User: What are the target and the starting design, and how do they sit together?

Target, flagellar protein FliT: MKSADLLGRYTEMLRLAQQMLELARQSEWDRLIEFEHERAAIAEVLMKHEENSVWPQAERGKRADLIRSILETDSEVKSLTQAWMGELQELLGSIGTEKKLSKTYETP

Starting nanobody: QVQLQESGGGLVQAGGSLRLSCAASGTISSRALMGWYRQAPGKEREFVATIMSSGFALYADSVKGRFTISRDNAKNTVYLQMNSLKPEDTAVYYCAVIQSIREREVYWGQGTQVTVSS

This is the structural model for those sequences.
Amino acid sequence: MKSADLLGRYTEMLRLAQQMLELARQSEWDRLIEFEHERAAIAEVLMKHEENSVWPQAERGKRADLIRSILETDSEVKSLTQAWMGELQELLGSIGTEKKLSKTYETP
Amino acid sequence: QVQLQESGGGLVQAGGSLRLSCAASGTISSRALMGWYRQAPGKEREFVATIMSSGFALYADSVKGRFTISRDNAKNTVYLQMNSLKPEDTAVYYCAVIQSIREREVYWGQGTQVTVSS
């Protein structure tokens, strides 16, 4: 895989990370998880090919900038996701309790 | 609408392993969570683990590193691999399908007993 193809994959990964950040800010967690699946697929391709790739000097700055931007965006998504994970755990716990109580609900 | 059938429970010695299975029939949302809850005698039903169709899983702290949840989307079946079992894991384990967390639309199985002897 040529370095230009890898740059395209990094660019796509940044775009997905930015979309995930927007979804996290809007509390669209179901949509965010769908995007994480797609992003994991791109990350796998990058990990497979990056170790053996030769990068022309002209492209190294571009690669570094893309990686930096991805990591910065990911850090913010992770922070928002961790807050949501806490809320999700609390909600999942309450569902267990609610179902037990719902057995006392009225019949039709 | 959704019916759940658990299997795989039983009696096992501490340190042992069990694998629970739960097959769901009926219409399941592509965004539904599948998972496991458990209830020990005299206690409230507590969360154990859930998994999305994407494979993203969430665990209660008490089972992290010992339990692994997995899902076969084609069969609408969720599994719970329980390793390094402890007597405090003794409970009735309930399969759950959460069609909508926000709307609290949850379907429960009838439960399967897991007993861990010391």

Reply: All structures and effects here are predictions, with no measured binding behind them. Numbering is sequential along each chain, not an antibody scheme.

The binder lies against the target's helices. Its Phe47, Thr50, Phe56 and Leu58 cover target Met85, Leu88 and Leu92, while its CDR3 loop and Trp108 gather around target Ile95. Binder Arg31 and Arg104 form salt bridges with target Glu34 and Glu98, respectively.

User: Which binds more strongly, L33A/L58Y/V106I or the starting design?

Reply: The starting design, by a wide predicted margin. Binder Leu33 grazes target Leu92, Leu58 rests on target Leu88, and Val106 on target Ile95. The variant has no reliable pose, so its contacts cannot single out a cause.

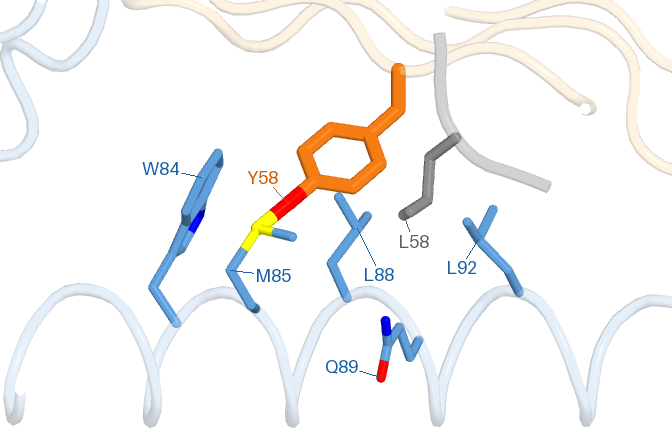
L58Y near target Met85, Leu88 and Leu92, with the old side chain gray, the new one orange and target residues blue. Dashes in these pictures mark polar contacts in a single prediction; only those that persist from model to model count as bonds in the text.

User: What is the expected outcome of L33Y/L58N/I98T?

Reply: Binding is likely much impaired, and the placement is again uncertain. Polar side chains replace binder Leu58 and Ile98, which may poorly suit their greasy partners, target Leu88 and Ile95.

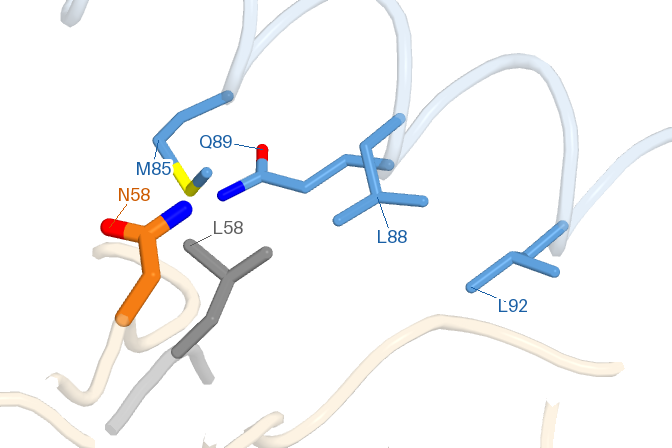
L58N near target Met85, Leu88 and Leu92.

User: Does R31K/F56G outperform the running best?

Reply: No, they are predicted to perform alike, so the starting design stays. The pose shifts, and binder residue 31 trades its salt bridge with target Glu34 for one with Glu28. Gly56 gives up the ring's contact with target Met85, while binder Trp108 reaches target Ser102. Phe56 seems dispensable here, unless the shift compensates.

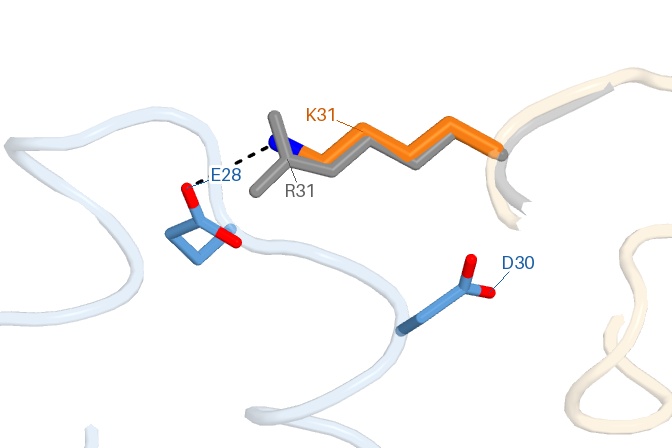
R31K near target Glu28 and Asp30, with the old binder laid onto the new pose.

User: Is R31K/L33V/L58E likely to hurt the interaction?

Reply: Yes, it likely hurts badly, and no dependable pose emerges. Binder Lys31 was tolerated before, which points toward the smaller Val33 or toward Glu58, a charge where leucine met target Leu88.

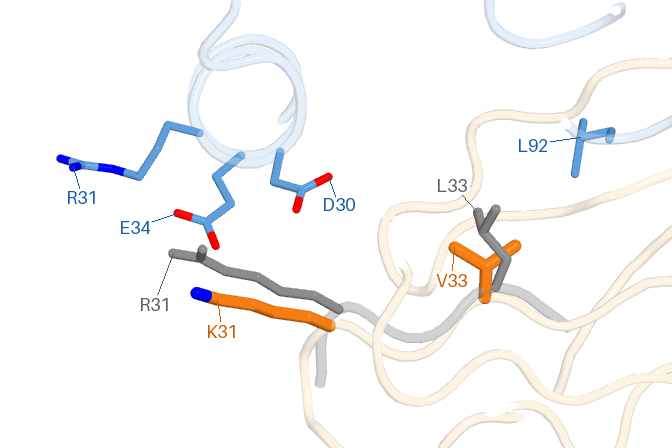
R31K/L33V near target Asp30, Glu34 and Leu92, with the variant laid onto the earlier pose.

User: Briefly: E103L/R104Q and binding?

Reply: Predicted binding improves, making this the running best. In the binder's CDR3, residue 103 has no steady contact before or after. Gln104 keeps the hydrogen bond to target Ser94 but loses arginine's salt bridge and its packing on target Leu91 and Ile95. Binder Arg45 newly meets target Gly96. These contacts do not readily explain the gain.

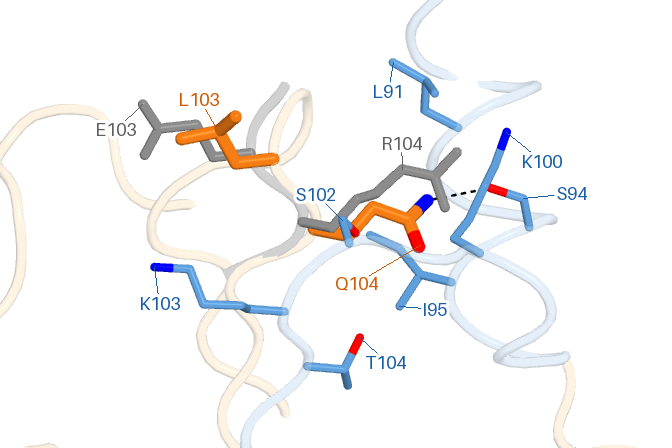
R104Q/E103L near target Leu91, Ser94 and Ile95, with the old binder laid onto the new pose.

User: Does S30T/V106I/Y107L weaken the interaction?

Reply: No, it looks essentially unaffected in the prediction, and the swaps are dropped. Binder residues 30 and 107 make little or no contact, and Ile106 sits on target Ile95 as valine did. Binder Tyr37 and Ile98 lose some packing at no evident cost.

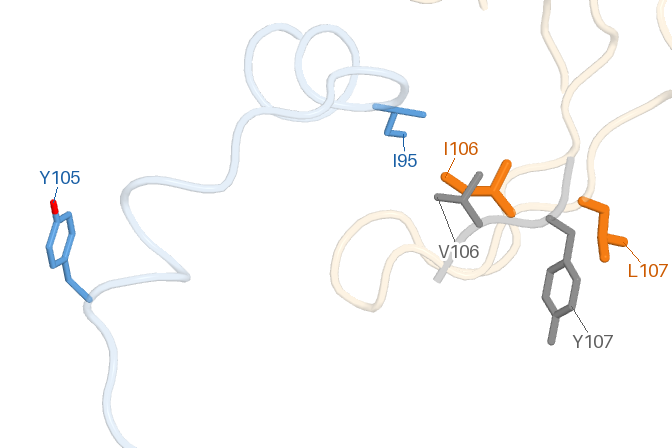
V106I/Y107L near target Ile95 and Tyr105.

User: How does T50L/F56M rank against the running best?

Reply: The running best is predicted to bind far more strongly. Its Thr50 touches target Leu92 and its Phe56 covers target Ile33, Trp84 and Met85, but the variant cannot be placed confidently. Since glycine was tolerated at 56 earlier, crowding by Leu50 is a tentative explanation.

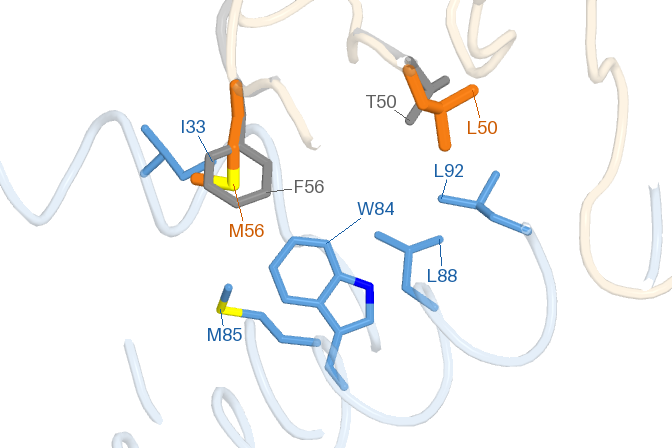
F56M/T50L near target Ile33, Trp84, Met85 and Leu92, with the variant laid onto the earlier pose.

User: What should I expect from S30F/R31H/L58F?

Reply: Binding is likely much improved, and this becomes the running best. In CDR1, binder Ser30 and Arg31 were only grazing the target. Now Phe30 lies against target Glu34 and His37, while His31 contacts target Asp30 and Ile33 and hydrogen-bonds to Glu34. In CDR2, Phe58 extends beyond target Leu88 to Met85, Gln89 and Leu92. Broad rings plausibly cover these helix surfaces better, though no swap can take sole credit.

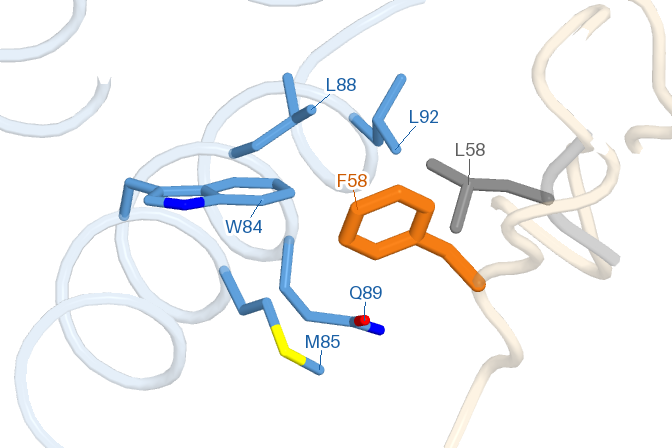
L58F near target Met85, Leu88, Gln89 and Leu92.

User: Does F30Y/F58I/I98V beat that design?

Reply: No, it is predicted to fall far short. Binder Tyr30 only brushes target Glu34, Ile58 misses target Gln89, and Val98 stays on target Ile95. Binder His31 and Leu33 also leave target Ile33, suggesting that similar side chains can still loosen a close fit.

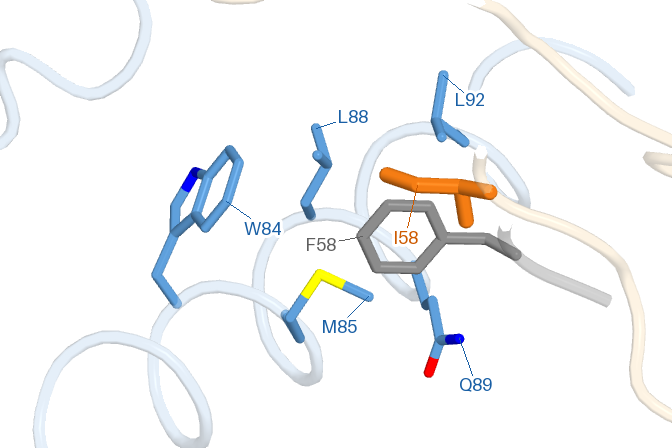
F58I near target Met85, Leu88, Gln89 and Leu92.

User: Could Y59F/S100Y harm the interaction?

Reply: Yes, it likely does. Binder residue 59 keeps its hydrogen bond to target Gln89, which uses the binder's backbone. Ser100 hydrogen-bonds to target Asp30, whereas the bulky Tyr100 hardly reaches it, making that swap the likelier cause.

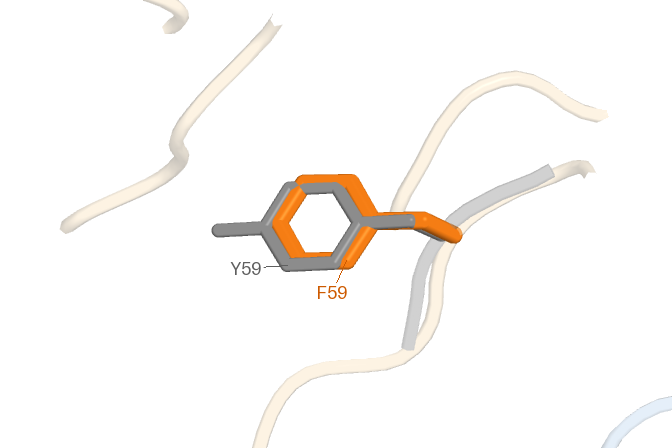
Y59F, with no target residue close enough to be drawn.

User: And the effect of M52L/S54E on binding?

Reply: Predicted binding is severely impaired, with no trustworthy pose. Binder Met52 fits against target Ile33, Glu36 and Trp84, and Ser54 against target His37. Branched leucine may fit less well than flexible methionine, and Glu54 may be repelled by target Glu36.

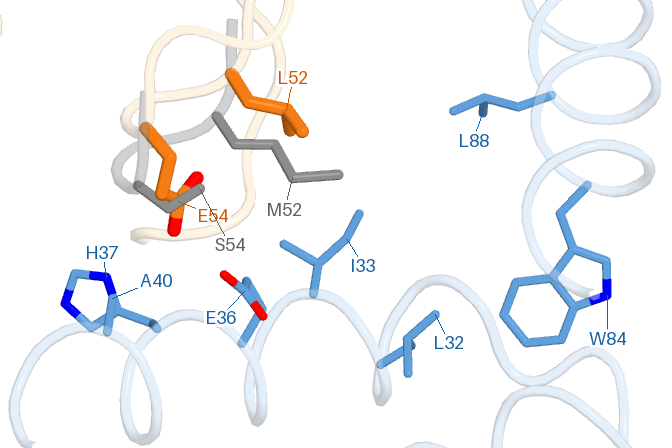
M52L/S54E near target Ile33, Glu36, His37 and Trp84.

User: Does S54G/F56W weaken the interaction?

Reply: No, it is predicted to tighten, giving a new running best. The pose shifts. Binder Gly54 trades serine's contact with target His37 for a backbone hydrogen bond to target Glu36, which Trp56's backbone also bonds. The larger ring leaves target Trp84 and Met85 to lie against Met20, Glu36, Asp74, Val77 and Lys78. Glycine may let the loop approach while tryptophan fills this patch, although binder Phe30 loses target Glu34.

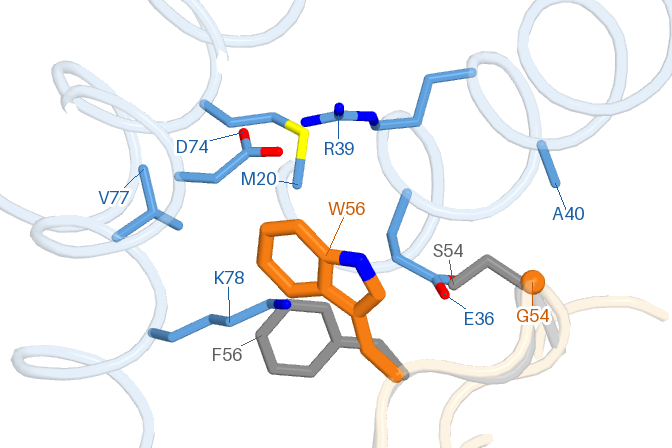
F56W/S54G near target Met20, Glu36, Val77 and Lys78, with the old binder laid onto the new pose.

User: Which is stronger, Y59T/Y107V or the running best?

Reply: Neither; they look equivalent in the prediction, so the running best stays. Binder residue 59 keeps its backbone hydrogen bond, which in this pose goes to target Gln82, and 107 makes no lasting contact. Binder Ser100 loses its bond to target Asp30, so that bond alone seems inessential.

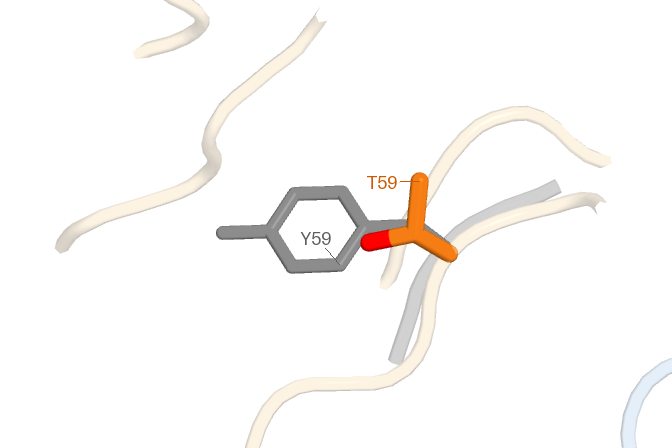
Y59T, with no target residue near enough to be shown.

User: What is expected of F30S/H31K/W56R?

Reply: Binding is likely far poorer. The pose shifts and binder Ser30 makes no steady contact. Binder Lys31 and Arg56 form salt bridges with target Glu34 and Glu36, but histidine's packing on target Ile33 and His37 goes, as does tryptophan's on Met20 and Val77. Arg56 also sits near the like charge of target Arg39. Salt bridges appear not to repay the lost packing.

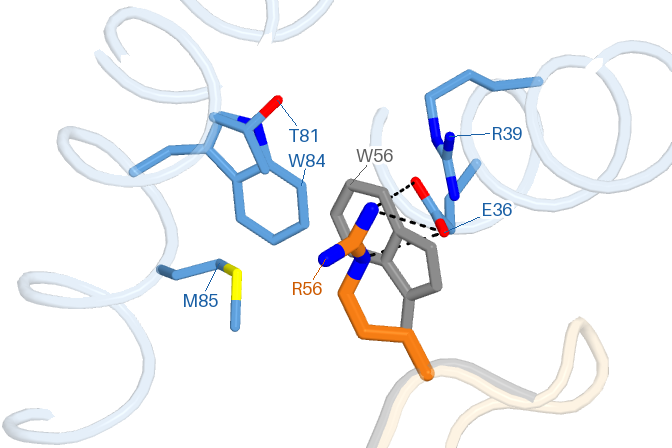
W56R near target Glu36, Arg39 and Met85, with the old binder laid onto the new pose.

User: Does F30Y/W56A outperform the running best?

Reply: No, it is predicted to underperform greatly. Binder Tyr30 touches target His37 more than phenylalanine did, and Ala56 keeps the backbone bond to target Glu36. But alanine cannot reach target Met20, Asp74, Val77 or Lys78, which suggests the tryptophan ring matters in this pose.

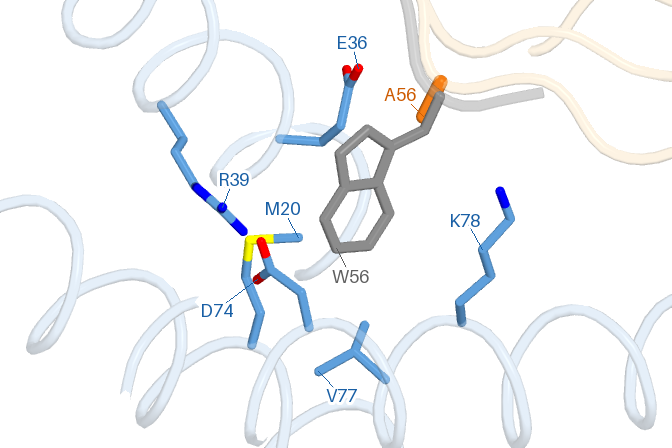
W56A near target Met20, Glu36, Val77 and Lys78.

User: Would T50V/Y59R/I101F hurt?

Reply: Yes, it likely hurts a great deal. Binder Val50 and Arg59 keep their contacts with target Met85 and Gln82, and Phe101 adds target Ile33 and Leu88 to isoleucine's partners, Asp30 and Trp84. However, binder His31 and Leu33 lose target Ile33, and Gln104 loses target Ile95. The new ring may displace its neighbours.

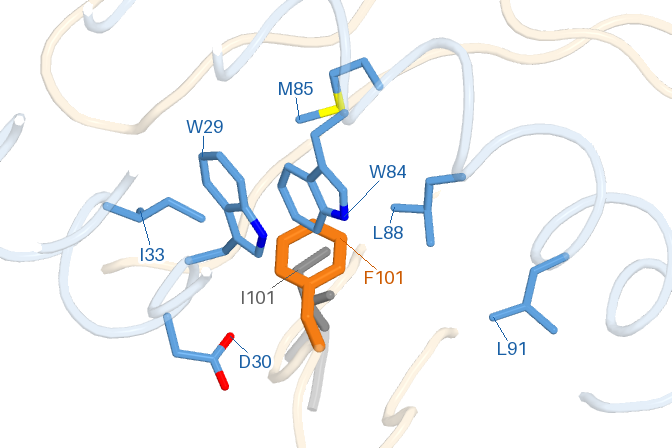
I101F near target Asp30, Ile33, Trp84 and Leu88.

User: Briefly: S53W/G55P/F58G and binding?

Reply: Predicted binding drops sharply, and the pose is unresolved. Binder Ser53 hydrogen-bonds to target His37, where tryptophan may be too large. Proline lacks the backbone NH that Gly55 can offer target Glu36. Gly58 removes a ring lying on target Lys78, Thr81, Gln82 and Met85. Any of these could be responsible.

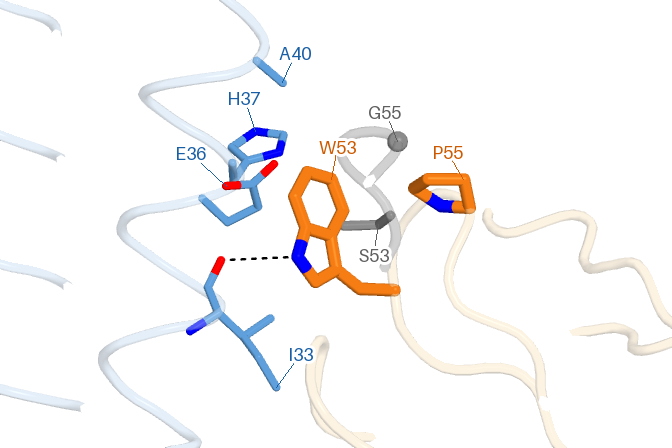
S53W/G55P near target Ile33, Glu36 and His37.

User: Does F30S/W56Y/F58L weaken the interaction?

Reply: Yes, the predicted weakening is large. Binder Ser30 gains a hydrogen bond to target Glu34, but the pose shifts. Binder Tyr56 lies on target Glu36, Thr81 and Met85, away from Met20 and Val77, and Leu58 slides toward target Leu88 and Gln89. The smaller side chains seem unable to hold the previous arrangement.

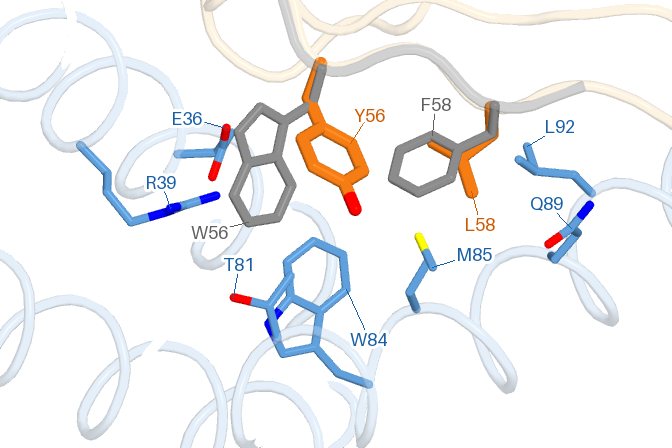
W56Y/F58L near target Glu36, Thr81, Met85 and Gln89, with the old binder laid onto the new pose.

User: How does S100Y/Y107R compare with the running best?

Reply: The running best is predicted to be much stronger. Binder Arg107 stays clear of the target, while Tyr100 again loses serine's bond to target Asp30. Binder His31 and Ile98 also lose packing. Both designs with Tyr100 fare worse, so its bulk is a plausible cause, though it is never tested alone.

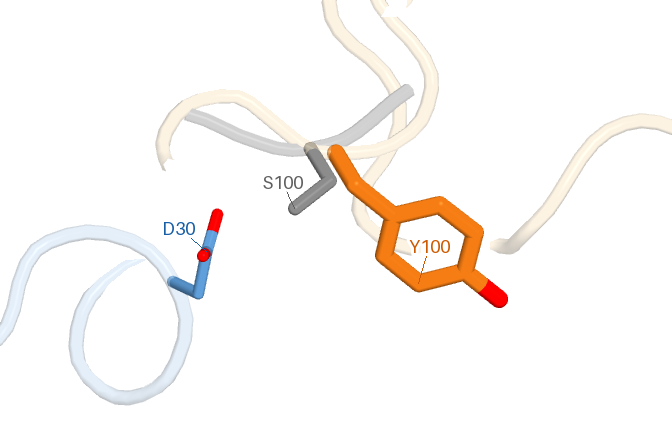
S100Y near target Asp30.

User: Which design is best overall?

Reply: The one carrying S30F/R31H/S54G/F56W/L58F/E103L/R104Q. It is predicted to bind far better than the start, with a confidently modelled interface.

Final sequence: QVQLQESGGGLVQAGGSLRLSCAASGTISFHALMGWYRQAPGKEREFVATIMSGGWAFYADSVKGRFTISRDNAKNTVYLQMNSLKPEDTAVYYCAVIQSIRLQEVYWGQGTQVTVSS

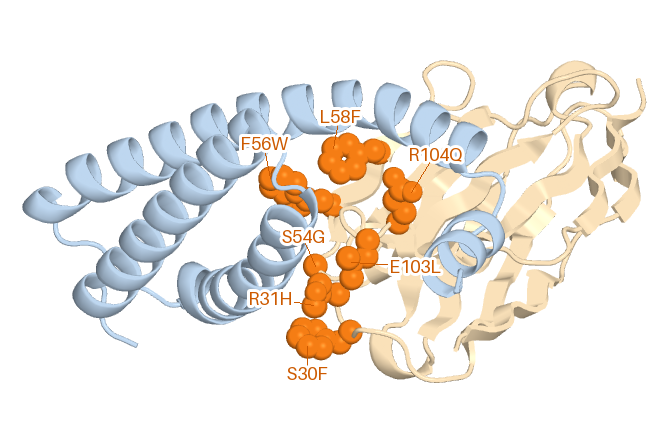
The final complex, with the target pale blue, the binder pale orange and the side chains that differ from the start as orange spheres.

User: So what does this target want from a binder?

Reply: The predictions favor broad packing across its helices, led by CDR2. That means tryptophan at binder position 56 against target Met20, Val77 and Lys78, and phenylalanine at 58 against target Thr81, Gln82 and Met85. Glycines at binder 54 and 55 offer backbone bonds to target Glu36, beside flexible Met52 and small, polar Ser53.

They also favor binder His31, which packs on target Ile33 and His37 and bonds to Glu34, and a compact Ser100 and Ile101 beside target Asp30. Hydrophobic binder residues Leu33, Phe47, Ile98, Val106 and Trp108 cover the stretch from target Trp84 to Leu92. Binder positions 59 and 107 tolerate some change.

In the final pose, the predictions disfavor shrinking binder 56 or 58, trading ring packing for salt bridges, and adding bulk at 100 or 101. Earlier designs with glutamate at 54 or 58 also fare badly. Because the swaps come in groups, each single-position preference remains an inference.